# Redesigning a minibinder against a Ditylenchus glutathione transferase

The target is a glutathione transferase from Ditylenchus: MSSSEKDHYKIIYFDVRARAEPSRLILVYAGQNFEDKRVQADEFPALKPALPFGQLPVLEVDHGRFVLTQSVAIARYLAEKYGLAGQTEEEKARVNELVDWHKDIFNSVMNYPSIKSGFASEMDEKTAYEKAFLPGIKKNFPIYQKLVEESKSGFLVGSGLTFVDFFVSDFLLTVKQLEPKLLSQYSGLEKYIEQVHSLPQIKEYVEKRKYTIE

The starting minibinder is: SREELLEEARRLARREAERFLSDNPDADFYLMRIFPSKDESSTVFSIEAFLYDEDGDVIEIVRFDVTV

The two are predicted to dock like this:
Amino acid sequence: MSSSEKDHYKIIYFDVRARAEPSRLILVYAGQNFEDKRVQADEFPALKPALPFGQLPVLEVDHGRFVLTQSVAIARYLAEKYGLAGQTEEEKARVNELVDWHKDIFNSVMNYPSIKSGFASEMDEKTAYEKAFLPGIKKNFPIYQKLVEESKSGFLVGSGLTFVDFFVSDFLLTVKQLEPKLLSQYSGLEKYIEQVHSLPQIKEYVEKRKYTIE
Amino acid sequence: SREELLEEARRLARREAERFLSDNPDADFYLMRIFPSKDESSTVFSIEAFLYDEDGDVIEIVRFDVTV
Repeated sequence: MSSSEKDHYKIIYFDVRARAEPSRLILVYAGQNFEDKRVQADEFPALKPALPFGQLPVLEVDHGRFVLTQSVAIARYLAEKYGLAGQTEEEKARVNELVDWHKDIFNSVMNYPSIKSGFASEMDEKTAYEKAFLPGIKKNFPIYQKLVEESKSGFLVGSGLTFVDFFVSDFLLTVKQLEPKLLSQYSGLEKYIEQVHSLPQIKEYVEKRKYTIE
Repeated sequence: SREELLEEARRLARREAERFLSDNPDADFYLMRIFPSKDESSTVFSIEAFLYDEDGDVIEIVRFDVTV
């Protein structure tokens, strides 16, 4: 069907999972091909002036016919196309609430993983760990675990898989890879990571993708 | 040299990040990321500064360039 395909997708991001991986996972889950353009950190200053808001990730649809930025906006656009945004108006609202809440946590926590991956060059590692990473995990991981448990579906909402599960499970995987003993204190979250990442539609991709800390 | 350019960029970036920190009364500390250019002669460096409150929550992300 390649000659009849109307949607060509290109995701442009740094050579990590982080903010782009949820959108990559949505496309893999939906069986959609995409160009996975990876930018090195030292290439970003030259690229930045050409970016709509000076930031990555960027999604290009049909070779630039439609260009979208902001990691959550990109993922929601794809999720709505492929049935991963929630089943009712109220569930869609809940998914939106959860992803917005998660983004705040991600922004607060992820600088320590970014240091450990070698992506961040000027951050104080001790401050990042002690003042941001560990407090953020201790405060929020019980809440993530309770949300998964109370949904009864094995995912964050009762109807099953939605795109916020790709955001949250990928974030939790980063913590597991970097601090496995810390994550082991949250056995419900360990099971949740496995449940999402063993989905038949994405399992092979997850097993074969390039390893990154974040 | 490239090392000298990066060190000056660090100095300028810290100065700007500290100004953002002092201008935000809710901010307690910052972390910053510097994107050095692949072109070793480049004088423009892109910066992301994360401002945190005393509880460790990010309250502002400031993005700017410094020119050495």

All structures and effects on binding described here are computed estimates, and none has been tested experimentally.

## Trial 1: F29G/K38R

F29G/K38R is predicted to weaken binding greatly, and the variant cannot be placed reliably on the target. Binder F29, on the first strand, lies against target T127 and K131, while loop residue K38 forms a backbone hydrogen bond with D42 and a salt bridge with E43. Arginine keeps the charge, so losing the ring is the likelier problem, though neither change is isolated.

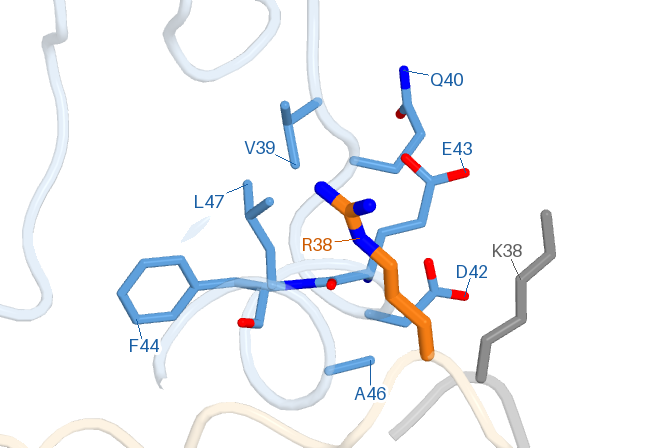
K38R overlaid on the earlier pose near target D42 and E43, with the old side chain gray, the new one orange and target residues blue. Only one of the repeated predictions is pictured each time, with dashes for its possible hydrogen bonds; a bond that most other predictions lack is treated as absent in the text.

## Trial 2: F35E/R63E

F35E/R63E comes out far behind in the prediction. Binder F35, on the first strand, sits among target F14, A41, F44, P45 and F119, and R63, on the third, hydrogen-bonds to Q55. No dependable pose remains, plausibly because a carboxylate suits such nonpolar surroundings poorly.

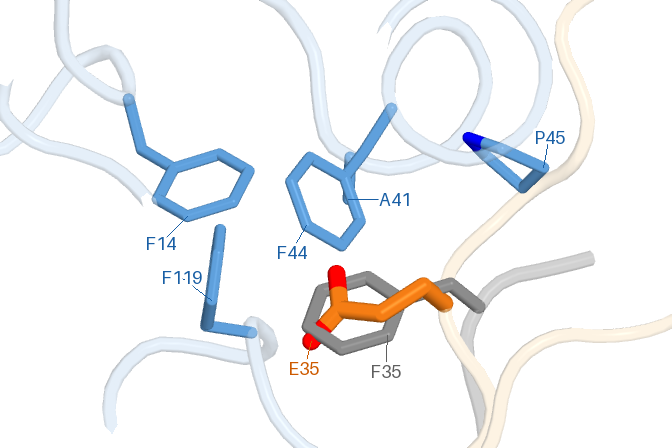
F35E on the earlier pose, among target F14, A41, F44, P45 and F119.

## Trial 3: F29R/I61L

F29R/I61L is predicted to bind much more weakly, with its placement uncertain. Arginine at 29 would bring positive charge beside target K131. Leucine also reshapes the third-strand side chain touching target N107, so either could contribute.

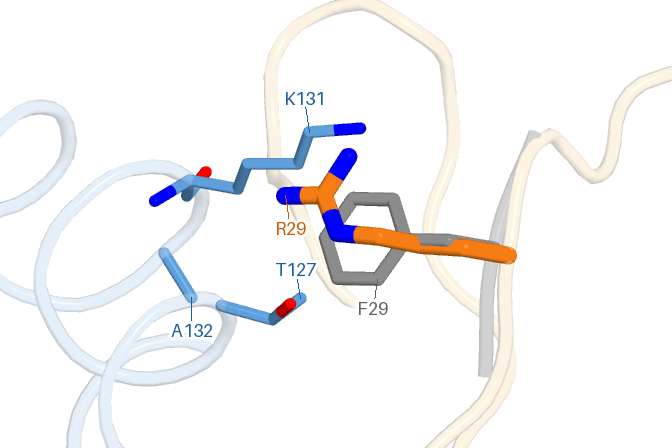
F29R on the earlier pose, beside target T127, K131 and A132.

## Trial 4: L31Y/R63K

L31Y/R63K is predicted to be strongly deleterious and yields no trustworthy complex. Binder L31, on the first strand, nestles against target N111, M123, T127 and A128, where tyrosine may be too bulky. Lysine may also fail to reproduce arginine's hydrogen bond to target Q55.

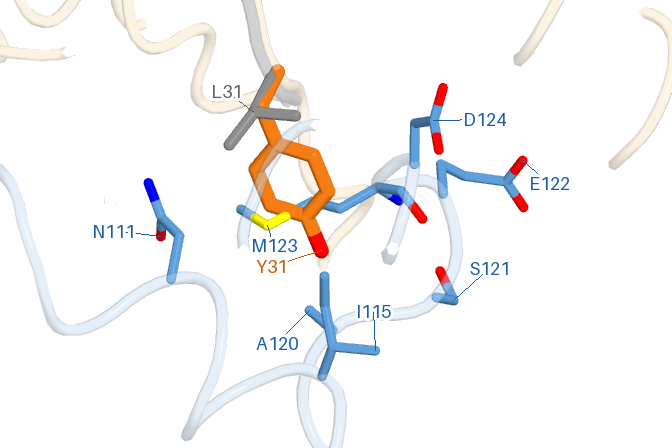
L31Y on the earlier pose, near target N111, I115 and M123.

## Trial 5: P36D/I61K

P36D/I61K is predicted to weaken binding. Binder loop position 36 only grazes target A41, D42 and P45 with either residue. K61 gives up the contact with target N107 and approaches R19, suggesting charge repulsion. Binder M32 also loses its packing on target E122, and R33 its hydrogen bond to S114.

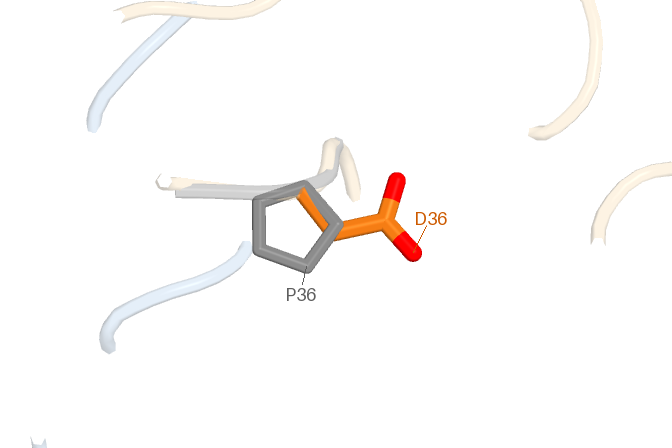
P36D, with no target residue close enough to draw.

## Trial 6: F35V/F50N

F35V/F50N falls far behind in the prediction, without a credible pose. Valine is nonpolar but probably too short to span the target patch around F14 and F44. Asparagine meanwhile removes the second-strand ring that rests on target N111 and M123.

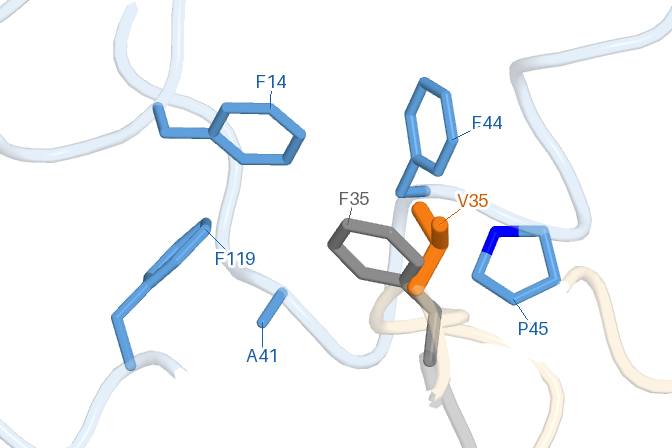
F35V on the earlier pose, facing target F14, F44 and F119.

## Trial 7: M32E/D55F

M32E/D55F is predicted to bind far more weakly, and its position is unresolved. Binder M32, on the first strand, touches target E122, so glutamate could set like charges together. Binder D55 merely brushes target K131 and P135, although replacing it might disturb its own loop.

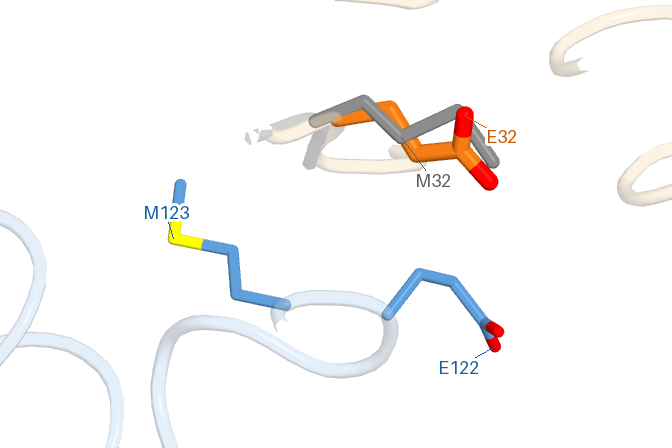
M32E on the earlier pose, next to target E122 and M123.

## Trial 8: L31H/Y52E

L31H/Y52E is predicted to weaken binding sharply, leaving no reliable arrangement. Histidine puts a polar ring in leucine's niche by target M123. Glutamate removes the second-strand tyrosine that lies against target S108 and A132 and hydrogen-bonds to N111. Both plausibly spoil the packing.

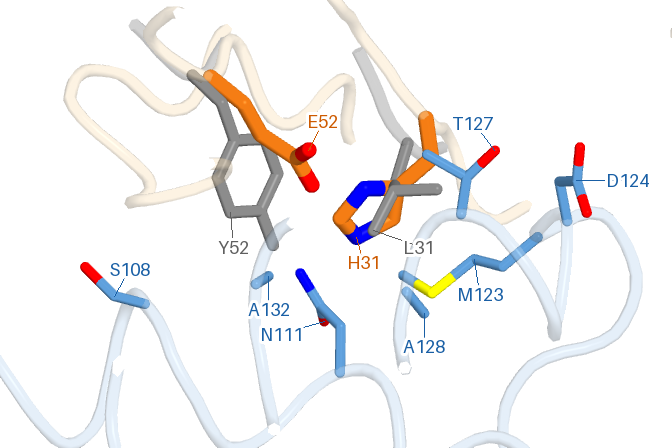
L31H/Y52E on the earlier pose, near target S108, N111, M123 and A132.

## Trial 9: L31Y/D55E

L31Y/D55E also comes out far behind in the prediction, with no convincing pose. Since D55E is a conservative change at the interface's edge, suspicion falls on tyrosine crowding the space beside target M123 and T127.

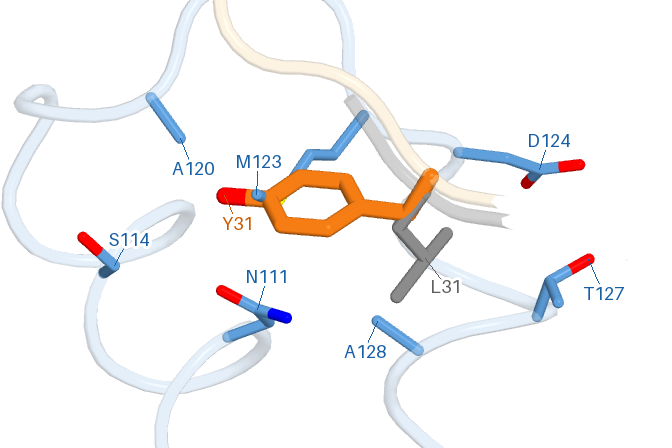
L31Y on the earlier pose, beside target N111, M123, T127 and A128.

## Trial 10: R33L/F50L

R33L/F50L is predicted to be deleterious. Binder R33, on the first strand, hydrogen-bonds to target S114 and lies along F119 and M123; leucine keeps only a contact with S114. L50 leaves target N111 and M123 and just reaches N107. Binder M32 and I34 gain backbone hydrogen bonds to target S121 and A120, but binder R10 loses its salt bridge to E122. The rearrangement apparently cannot compensate for the shorter side chains.

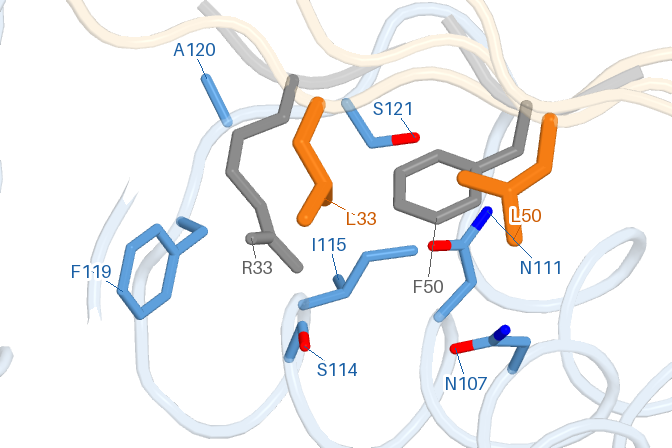
R33L/F50L near target N107, N111, S114 and F119.

## Trial 11: V44A/D57K

V44A/D57K is predicted to bind much more weakly and cannot be positioned with confidence. Binder V44, on the second strand, scarcely meets target P45, whereas loop residue D57 forms a salt bridge with K139. Reversing that charge is the more obvious liability.

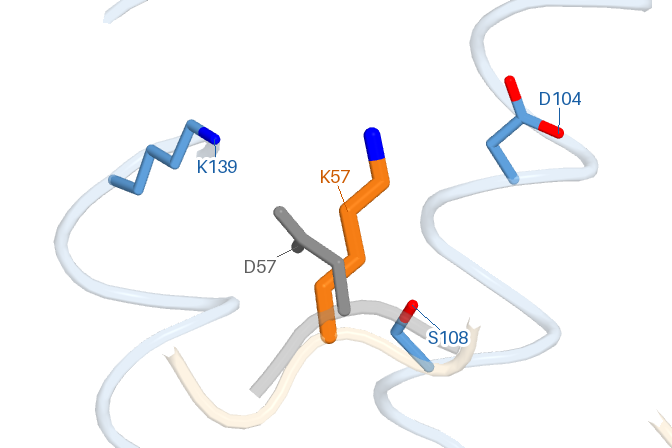
D57K on the earlier pose, near target D104, S108 and K139.

## Trial 12: F35W/R63Y

F35W/R63Y is predicted to bind more tightly and becomes the best design so far. Binder W35 keeps target F14, A41 and F44, though not P45 or F119, and Y63 preserves the packing and hydrogen bond with Q55. Binder P36 now meets target A41, and Y52 bonds to the S108 backbone, while M32 and R33 lose contacts. Aromatic side chains seem to suit both sites, but these exchanges do not clearly explain the gain.

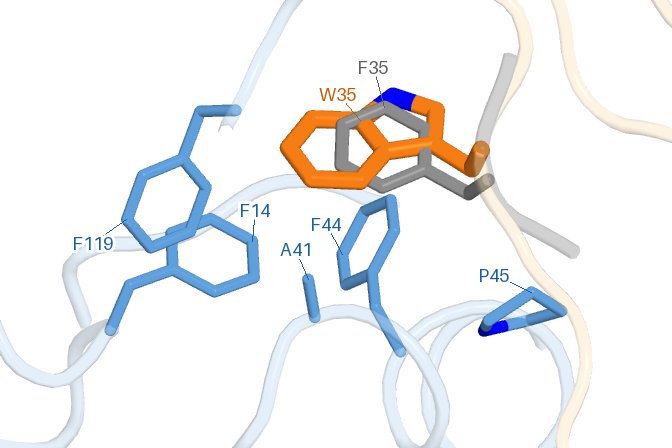
F35W among target F14, A41, F44, P45 and F119.

## Trial 13: G56I/Y63T

Added to F35W/R63Y, G56I/Y63T is predicted to be strongly deleterious. Binder I56 packs against target K131 and A132 and makes a backbone hydrogen bond to S108. However, its loop neighbors suffer: D57 loses target K139 and V58 loses S108. T63 also abandons target Q55. The loop may need glycine's flexibility, and threonine may lack reach.

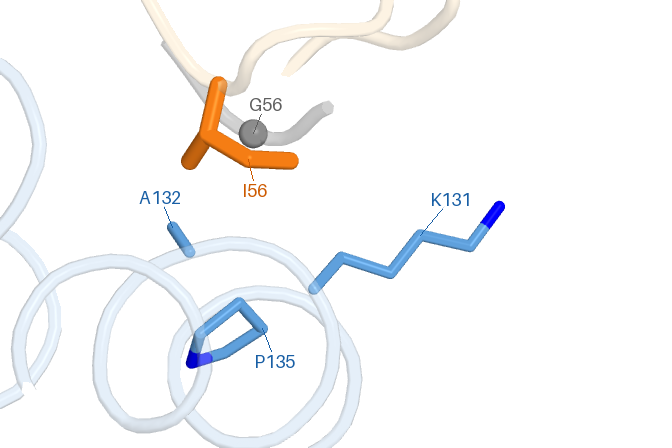
G56I beside target K131, A132 and P135.

## Trial 14: P36V/V58N

P36V/V58N is predicted to strengthen binding and joins F35W/R63Y in the best design so far. Binder V36 touches target A41 and D42 more lightly than proline does. Loop residue N58 retains valine's contacts with target N107 and S108, including the backbone hydrogen bond, and its amide may suit these polar neighbors. Binder I34 gains packing on target E122, and S46 on K48. Neither change can be credited alone.

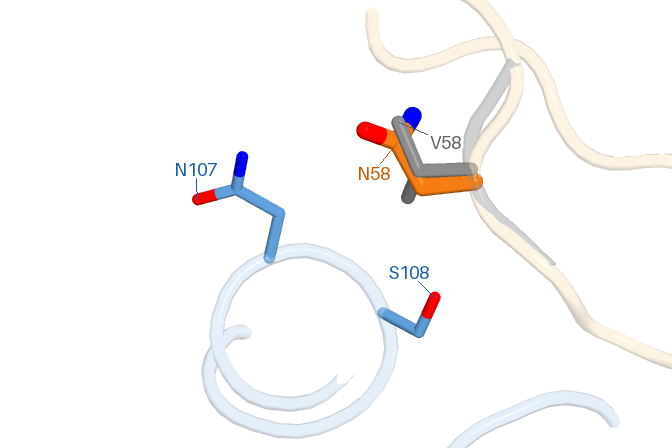
V58N against target N107 and S108.

## Trial 15: R33P/F50Y

R33P/F50Y is predicted to weaken binding severely, with no dependable pose. Binder R33 now hydrogen-bonds to the backbone of target F119; proline would remove that interaction and probably distort the strand. This obscures whether an added hydroxyl at 50 is tolerated beside target N111 and M123.

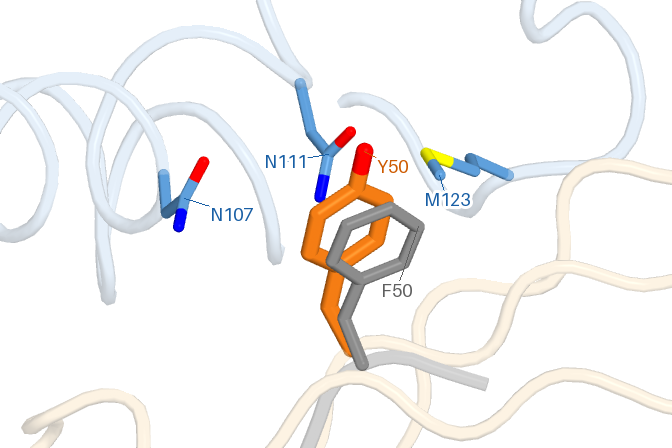
F50Y on the earlier pose, near target N107, N111 and M123.

## Trial 16: W35F/S46P

W35F/S46P is predicted to be roughly neutral and is not carried forward. Phenylalanine keeps all of tryptophan's current partners and adds target P45, while binder P46, on the second strand, extends its contact from K48 to F44 and P45. Binder D65 gains a salt bridge to target K48, but R33 loses its bond to F119. Either ring appears workable at 35.

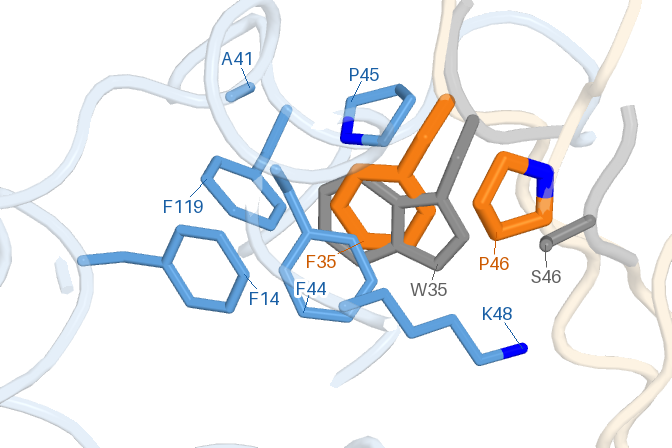
W35F/S46P near target F14, F44, P45, K48 and F119.

## Trial 17: V36Q/F50Q

V36Q/F50Q comes out far behind in the prediction. Binder position 36 remains peripheral. Q50 hydrogen-bonds to target N111 but loses the ring's packing on N111 and M123, while binder S46 and N58 lose contact with target K48 and N107. A hydrogen bond seems a poor substitute for that nonpolar surface.

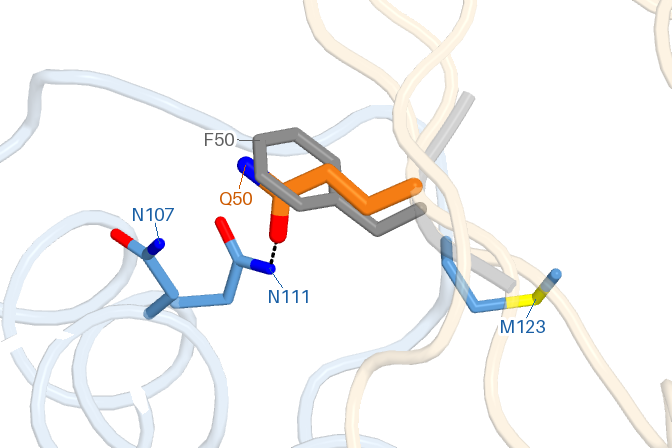
F50Q beside target N107, N111 and M123.

## What the target wants

The best design overall carries F35W/P36V/V58N/R63Y, has a confidently modeled interface and is predicted to bind much more tightly than the start.

Its sequence is: SREELLEEARRLARREAERFLSDNPDADFYLMRIWVSKDESSTVFSIEAFLYDEDGDNIEIVYFDVTV

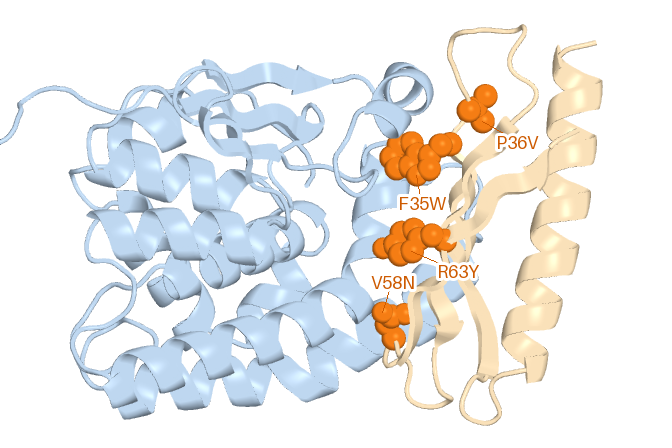
The final complex, with the target pale blue, the binder pale orange and the changed side chains as orange spheres.

Because the changes come in pairs, preferences at single positions are inferences. The predictions favor tryptophan or phenylalanine at binder position 35, against target F14, A41 and F44. They also favor keeping binder F29, L31, F50 and Y52 over the target surface around N111, M123, T127 and A132, and tyrosine at 63 against Q55.

Around this packing, the favored design retains polar links from binder R10 to target E122, R33 to the F119 backbone, K38 to D42 and E43, and D57 to K139. It pairs V36 at the periphery with N58 beside target N107 and S108.

The predictions argue against shrinking or charging the aromatic positions, putting a ring at 31, or adding bulk at 56. They likewise disfavor placing like charges near target R19, E122, K131 or K139.